# Side-chain substitutions in a minibinder against a Bosea PIN domain protein

The target was a PIN domain protein from Bosea.

Target sequence: MKLLLDSHVLLWWSGLHSGRLPEAIVRAIGEAEQLFVSVATIWELEIKRNTGKIAFPAEAWTRVESIGLSWLPIERDDAVAAGRLPLLHRDPFDRMLIAQAMQRGLTLATADRTLADYGVAILAV

Starting minibinder: MSEEKISEISQKLEDLFEKAKKDPKKRGDLYAKLYEEIKEAFKDDQETYFDFLESLRAVMKELRRQQ

Folding the sequences together gives this model.
Amino acid sequence: MKLLLDSHVLLWWSGLHSGRLPEAIVRAIGEAEQLFVSVATIWELEIKRNTGKIAFPAEAWTRVESIGLSWLPIERDDAVAAGRLPLLHRDPFDRMLIAQAMQRGLTLATADRTLADYGVAILAV
Amino acid sequence: MSEEKISEISQKLEDLFEKAKKDPKKRGDLYAKLYEEIKEAFKDDQETYFDFLESLRAVMKELRRQQ
């Protein structure tokens, strides 16, 4: 299984923030052939850090990389697909993750079960 | 503090590798158990936590390659 992690799952699994992952998600992360994080997630979390909503060390992204995560760049087709999604969810970062997962056949590991409404493969917390 | 715990967790990584070689069906459960021990043991030591996550990922990758 190839997983795309959302921001909450990333923060909880990496230990950058405290939080509980269900054992099923932890097991799936351990068994995953590939683990991905979108550069859209980096963008989202850097906004939150700059506005004071969360904190993490400056070297966080290098350290996340060292634990075996691969970054997904935002491609033109991802942006087109994200923009064309039905307006079920308004968060542009969530919409980008959904689009990237669908474009690449990835399973989205997420805290938000309602993202399944788009028909994307989900492993929900 | 952490040298004794580091040695303990390092041994458990080796144990996980050997146990999962013998019984691949338990691989996910073994990972999940050790992950939680690492998280609890090093919740205040992010550098050591990341080092063990890296090692744990490498062990799981090698198990997948062999199995």

All structures and outcomes described here were predicted by a model, and none was measured in an experiment.

## R57K

Substituting R57K in the binder's third helix left predicted binding about the same. Arginine had hydrogen-bonded to the backbone of target I29 and A32 and rested against L35 and I67. Lysine lay against target I67 and G68 without those bonds. New polar contacts from binder E54 to target R63 and S66 may have compensated. The starting design remained the parent sequence, the basis for further substitutions.

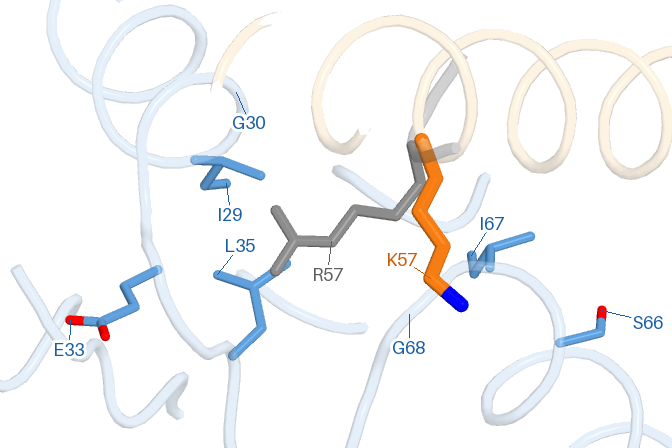
R57K near target I29, L35, I67 and G68, with the old side chain gray, the new one orange and target residues blue. Throughout, dashed lines are the polar contacts of just the one model drawn; some don't hold up in repeat predictions, and the text doesn't count them.

## Q46L and Y49F

With Q46L and Y49F, both in helix 3, the modelled interface improved. Glutamine had only grazed the target, whereas leucine settled against its loop residues G15 and P57. Phenylalanine gave up tyrosine's hydrogen bond to the target W13 backbone but stayed against S14 and G15. Better nonpolar packing is a plausible cause, though neither substitution can be credited separately. Both entered the parent sequence.

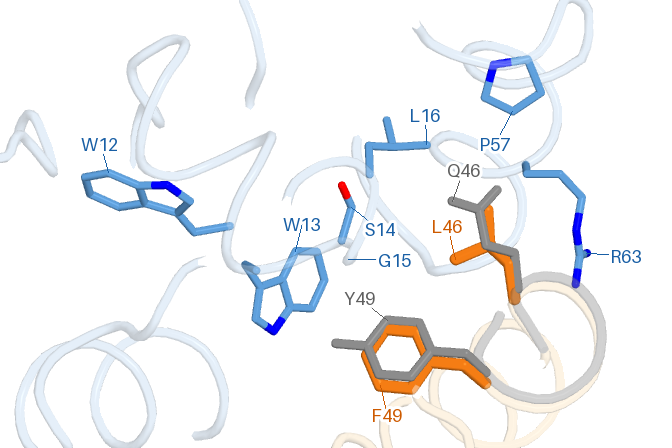
Q46L and Y49F beside target W13, S14, G15 and P57.

## F49H and F50W

The design carrying F49H and F50W matched the parent sequence in silico and was not retained. Histidine made only marginal contact with target S14 and G15. Tryptophan preserved the packing against target L16, R63 and I67 and donated a hydrogen bond to the S14 backbone, so a gain at one position may have offset a loss at the other.

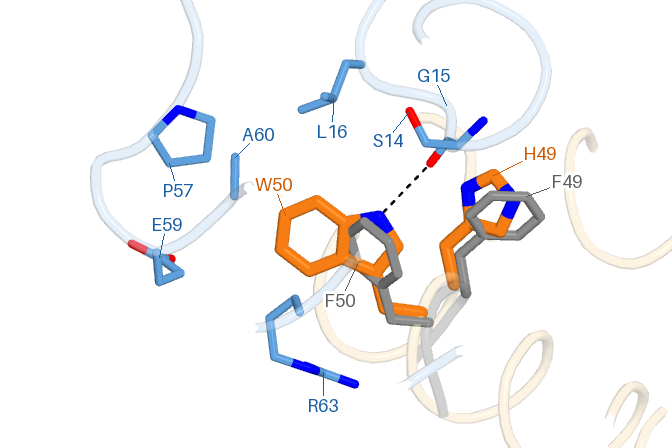
F49H and F50W with target S14, G15, L16 and R63.

## Y35H

Y35H, in helix 2, was expected to reduce affinity and was discarded. Tyrosine had hydrogen-bonded to the target W13 backbone while lying against W13 and V26. Histidine kept the bond but exchanged V26 for W12, suggesting that the smaller, more polar ring covered this hydrophobic patch less well.

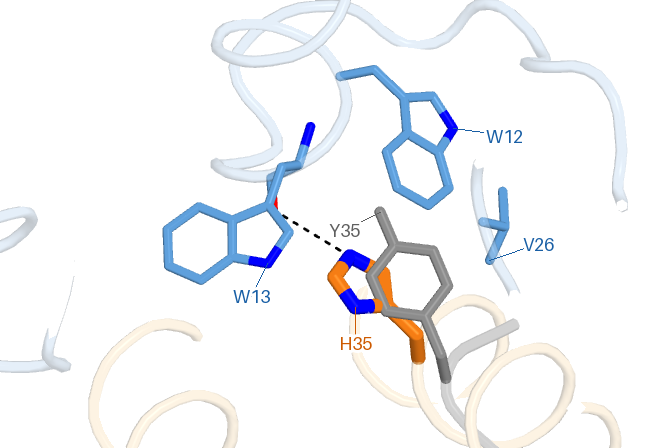
Y35H among target W12, W13 and V26.

## Y31L and E54H

Combining Y31L in helix 2 with E54H in helix 3 made the design far less likely to bind, by the model. In the parent sequence, Y31 hydrogen-bonded to target W13 and covered V26 and G30, while E54 only skimmed target R63, S66 and I67. The variant could not be placed reliably on the target, leaving its contacts unknown, and it was dropped.

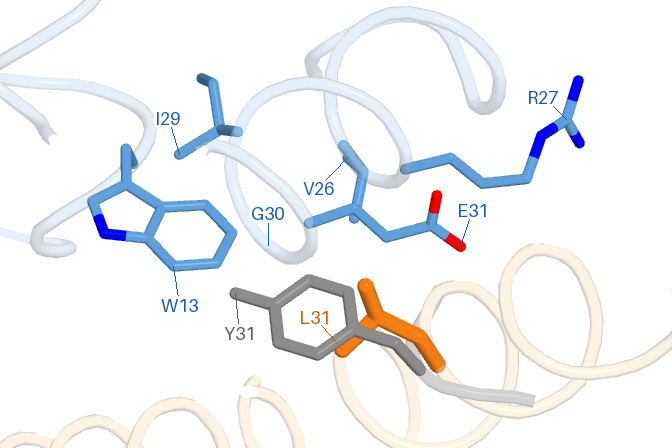
The Y31L site, with target W13, V26 and G30.

## Y35H and R57K

Together, Y35H and R57K underperformed the parent sequence by a wide margin in silico, and neither was kept. Histidine again lost target V26, and this time also the bond to the W13 backbone. Lysine touched target G68 just as arginine had. The decline exceeded that of Y35H alone, which suggests that a substitution tolerated in one setting can be costly in a weakened interface.

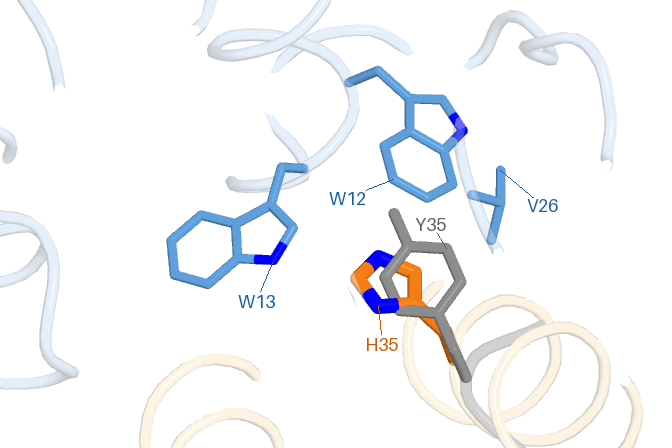
Y35H from the paired design, beside target W12, W13 and V26.

## Y35A and E47D

The modelled interface deteriorated sharply with Y35A and E47D. Alanine, lacking both ring and hydroxyl, no longer reached target W13 or V26. In helix 3, aspartate retained the salt bridge to target R63 but not the backbone hydrogen bond. Binder E36 and K39 gained contact with target W12, apparently without making up the losses, and the parent sequence stood.

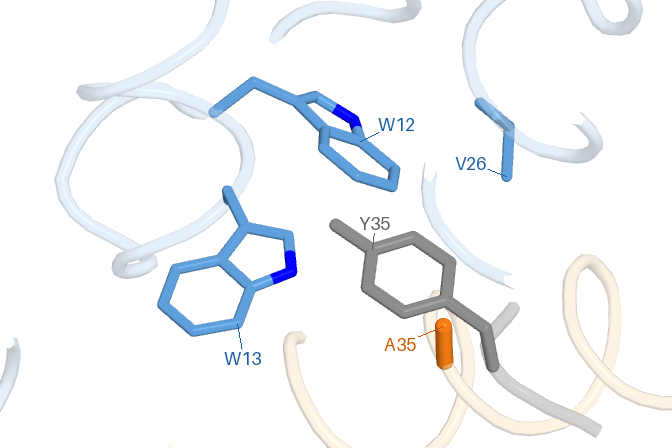
Y35A shown with target W12, W13 and V26.

## Y31H and R57I

A design with Y31H and R57I was expected to be a weaker binder and was set aside. Histidine still covered target V26 and G30 but lacked tyrosine's hydrogen bond to W13. Isoleucine met target W13, where arginine had met G68. The backbone bond from binder G28 to target E31 also disappeared, so the decline had several possible sources.

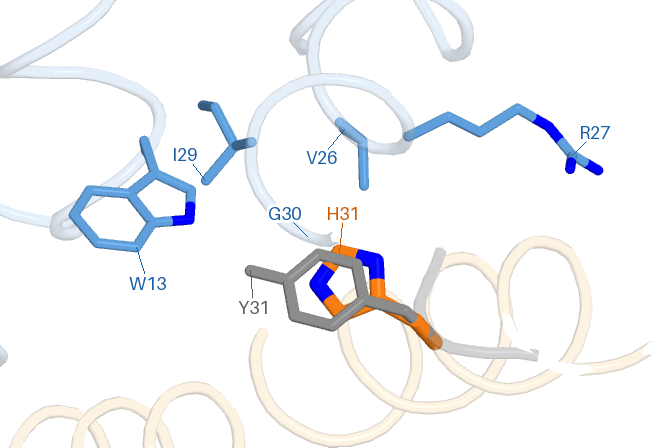
Y31H next to target W13, V26 and G30.

## E36L

E36L, in helix 2, made little difference to predicted affinity and was not adopted. Glutamate had brushed target R20, L21 and V26, and leucine merely brushed E23. A hydrophobic side chain generally helps when it becomes buried, and this one probably stayed too exposed.

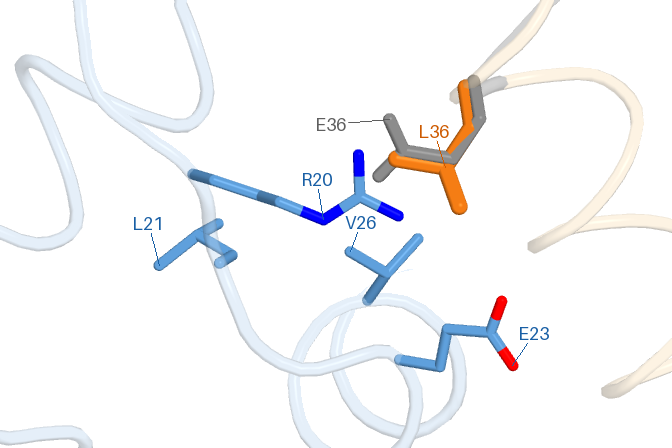
E36L near target R20, L21, E23 and V26.

## L53V and M60Q

By the model, binding became much less likely with L53V and M60Q in helix 3, and the pair was rejected. Binder L53 had rested on target I67, and M60 on target G30. Valine is shorter than leucine and less suited to a helix, while glutamine is more polar than methionine. Either could have disturbed the packing, but no dependable complex emerged to show how.

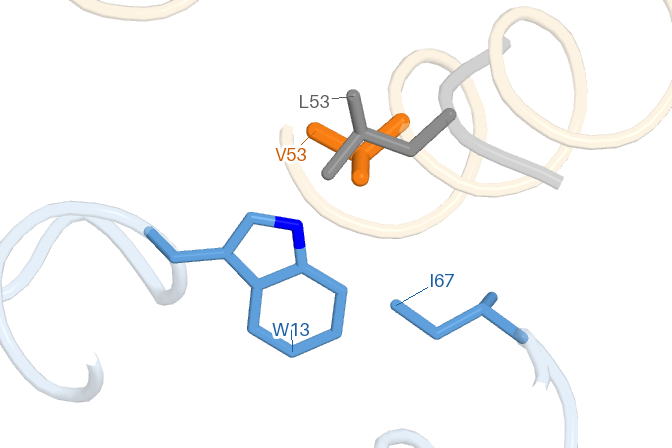
The L53V site, with target W13 and I67.

## F50L

F50L was expected to enhance affinity. Leucine kept phenylalanine's contacts with target S14, R63 and I67 and relinquished L16. Farther along helix 3, binder R57 gained contact with target I67, and R64 with target E33. The smaller side chain may have let the helix seat better, although the earlier tolerance of tryptophan alongside F49H argues against simple crowding. F50L joined the parent sequence.

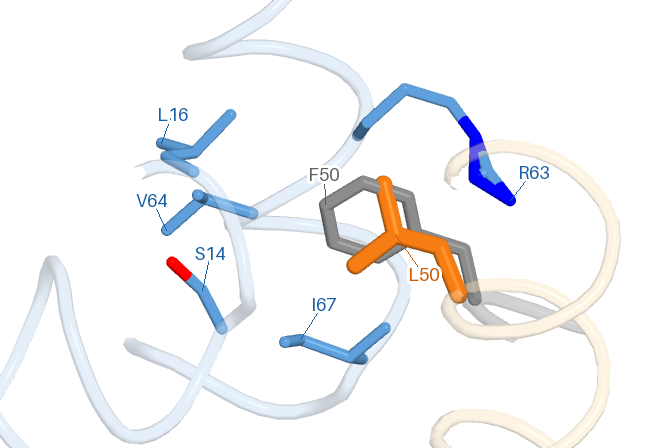
F50L among target S14, L16, R63 and I67.

## D29Y and Y35R

Introducing D29Y and Y35R into helix 2 gave a much weaker predicted binder, which was discarded. Tyrosine at 29 removed a likely repulsion from target E23 but sacrificed the salt bridge to target R27. Arginine at 35 bonded to the backbone of target W12 and W13, yet its packing shifted from W13 and V26 to W12. Binder Y31 also lost its bond to target W13. Backbone hydrogen bonds at 35 were apparently not enough to preserve the interface.

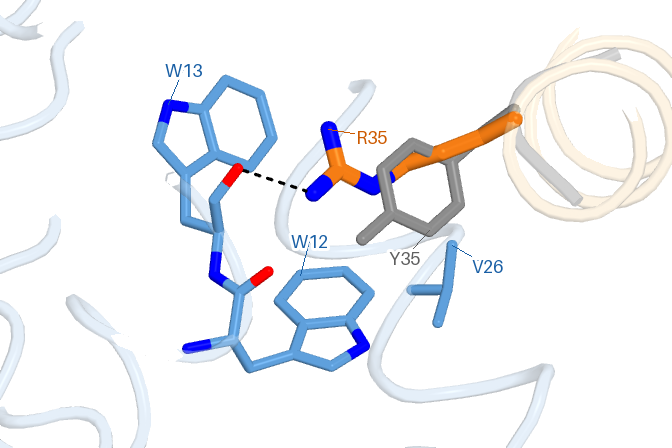
Y35R beside target W12, W13 and V26.

## L53Y

On its own, L53Y left the design far less likely to bind, by the model. Leucine had fitted against target W13 and I67, whereas the tyrosine variant had no trustworthy bound arrangement. A large ring ending in a hydroxyl may not suit this nonpolar space, though there were no new contacts to confirm that reading. Leucine stayed.

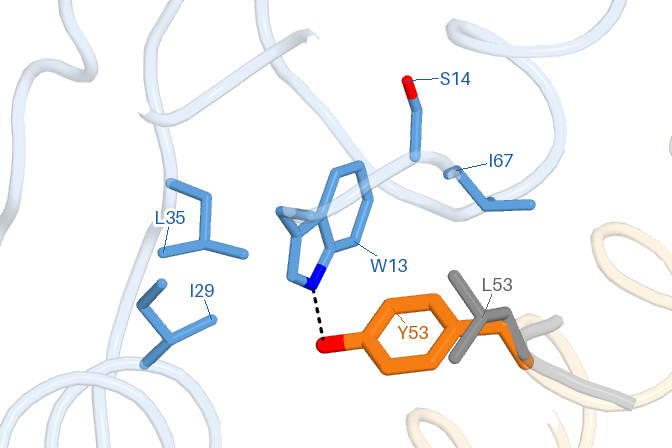
The L53Y site, with target W13, I29, L35 and I67.

## M1P and R64K

The design bearing M1P and R64K outperformed the parent sequence in silico. Near the end of helix 3, arginine had bonded to the target A32 backbone and leaned on E33. Lysine bonded to the backbone of both target G30 and A32 and leaned on E31, its ammonium group plausibly suiting the carbonyls exposed where a target helix ends. Binder position 1 had no lasting contact before or after, but a contribution from proline could not be excluded. Both substitutions were carried forward.

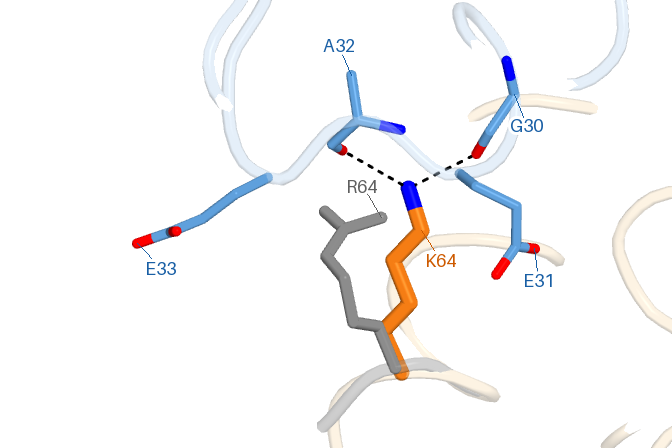
R64K alongside target G30, E31, A32 and E33.

## Y31L and L46F

Pairing Y31L with L46F was expected to reduce affinity greatly, and the parent sequence was kept. Leucine at 31 retained target G30 but lost V26 and the bond to W13. Phenylalanine at 46 left target G15 and spread across L16, P57, A60 and R63. That broader contact did not rescue a design in which binder A32 had also slipped from target V26 and R27 to E23.

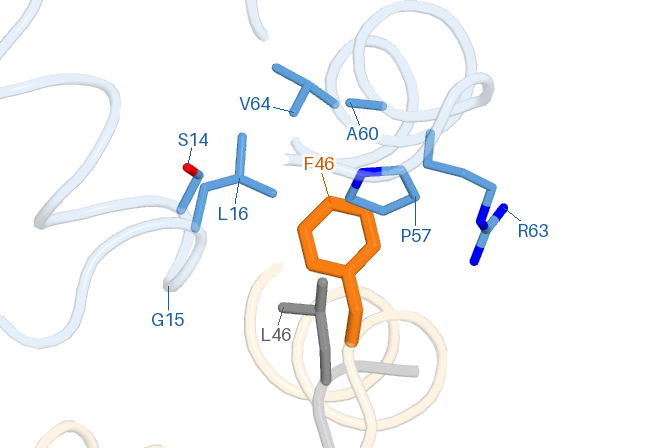
L46F with target G15, L16, P57, A60 and R63.

## Y31W

Y31W alone caused a large deterioration of the modelled interface and was rejected. Tryptophan covered target V26 and G30 as tyrosine had, but hydrogen-bonded to the V26 backbone instead of to W13. Contacts also shifted around binder L53 and R57. An aromatic ring was evidently insufficient, and the position appeared to depend on tyrosine's shape and the reach of its hydroxyl.

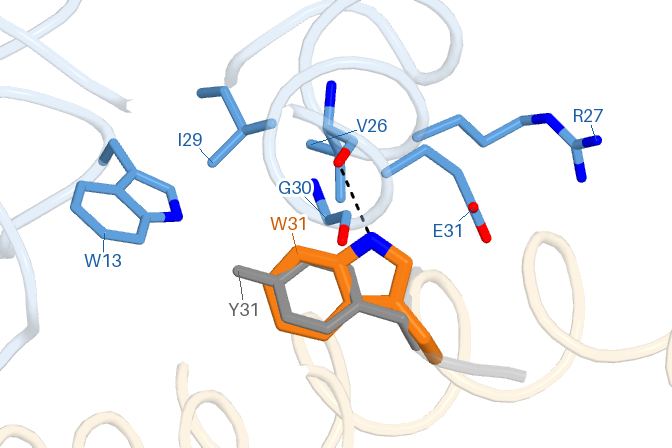
Y31W among target W13, V26 and G30.

## Y31L and E47Y

With Y31L and E47Y, the design fell far behind the parent sequence in silico and was dropped. Leucine touched target R27 and G30, again without V26 or the W13 bond. Tyrosine at 47 traded the salt bridge with target R63 for packing against P57, E59 and R63 and a hydrogen bond to E59. Either change could have hurt, but large declines with three different partners pointed toward Y31L.

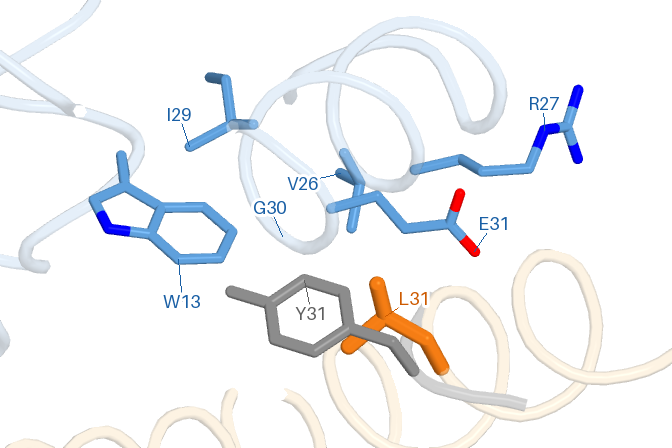
Y31L near target W13, V26, R27 and G30.

## E40R

Predicted affinity was essentially unchanged by E40R in helix 2. Neither glutamate nor arginine engaged the target consistently, which probably explains why even a charge reversal was tolerated. The parent sequence kept E40.

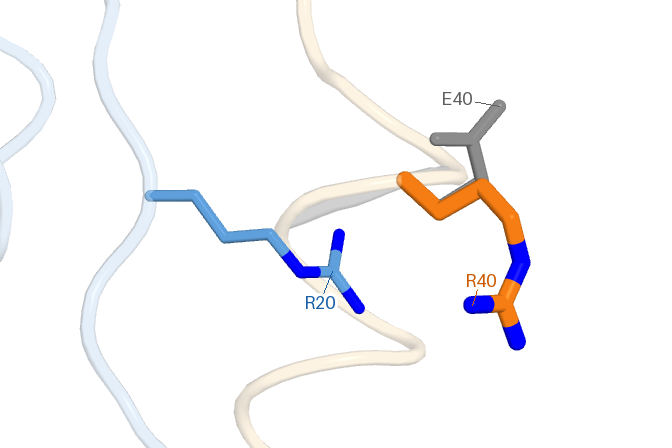
E40R shown with target R20.

## E36Y

The E36Y design was about as likely to bind as the parent sequence, by the model, and was not adopted. Glutamate by now formed a salt bridge with target R20. Tyrosine replaced it with packing against target R20, E23 and V26 and hydrogen bonds to the backbone of L21, P22 and E23. The contacts alone do not explain why this richer set brought no gain.

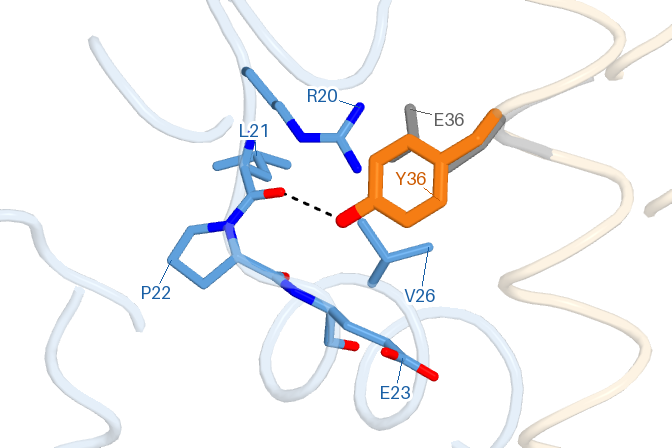
E36Y beside target R20, L21, P22, E23 and V26.

## The resulting design and the target's preferences

The best design overall carried M1P, Q46L, Y49F, F50L and R64K, and was expected to be a far stronger binder than the starting sequence. Its interface was modelled with confidence.

Final sequence: PSEEKISEISQKLEDLFEKAKKDPKKRGDLYAKLYEEIKEAFKDDLETFLDFLESLRAVMKELKRQQ

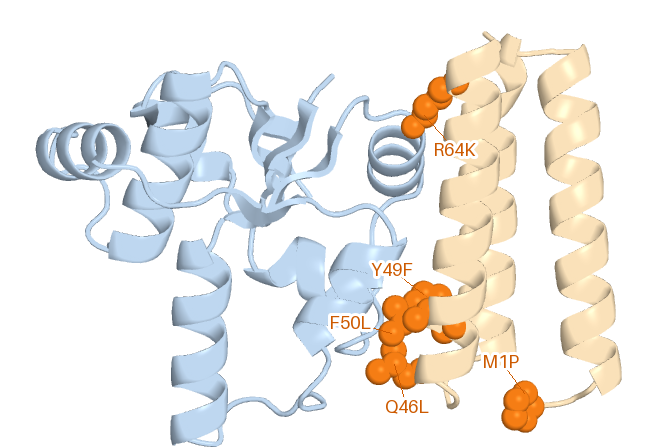
The whole final complex, with the target pale blue, the binder pale orange and side chains that differ from the start as orange spheres.

On binder helix 2, the predictions favored tyrosines at 31 and 35, each combining a hydrogen bond to target W13 with packing against V26. Every design that replaced either fared worse, including the single substitutions Y31W and Y35H.

On helix 3, they favored nonpolar side chains of fitting size: leucine at 46 against target G15 and P57, phenylalanine at 49 against S14 and G15, and leucines at 50 and 53 against I67. The evidence was most direct at 50 and 53, where substitutions were tested alone. Lysine at 64, bonded to the target backbone at G30 and A32, also belonged to the preferred pattern. So did binder M60 over target G30 and the salt bridges from binder D29 and E47 to target R27 and R63, respectively, although these four positions were only ever changed in paired substitutions.

The predictions argued against replacing either tyrosine, even with another aromatic residue, and against putting tyrosine at 53. The changes tried at 36 and 40 offered no advantage, and added contacts elsewhere never rescued a design that had lost Y31 or Y35.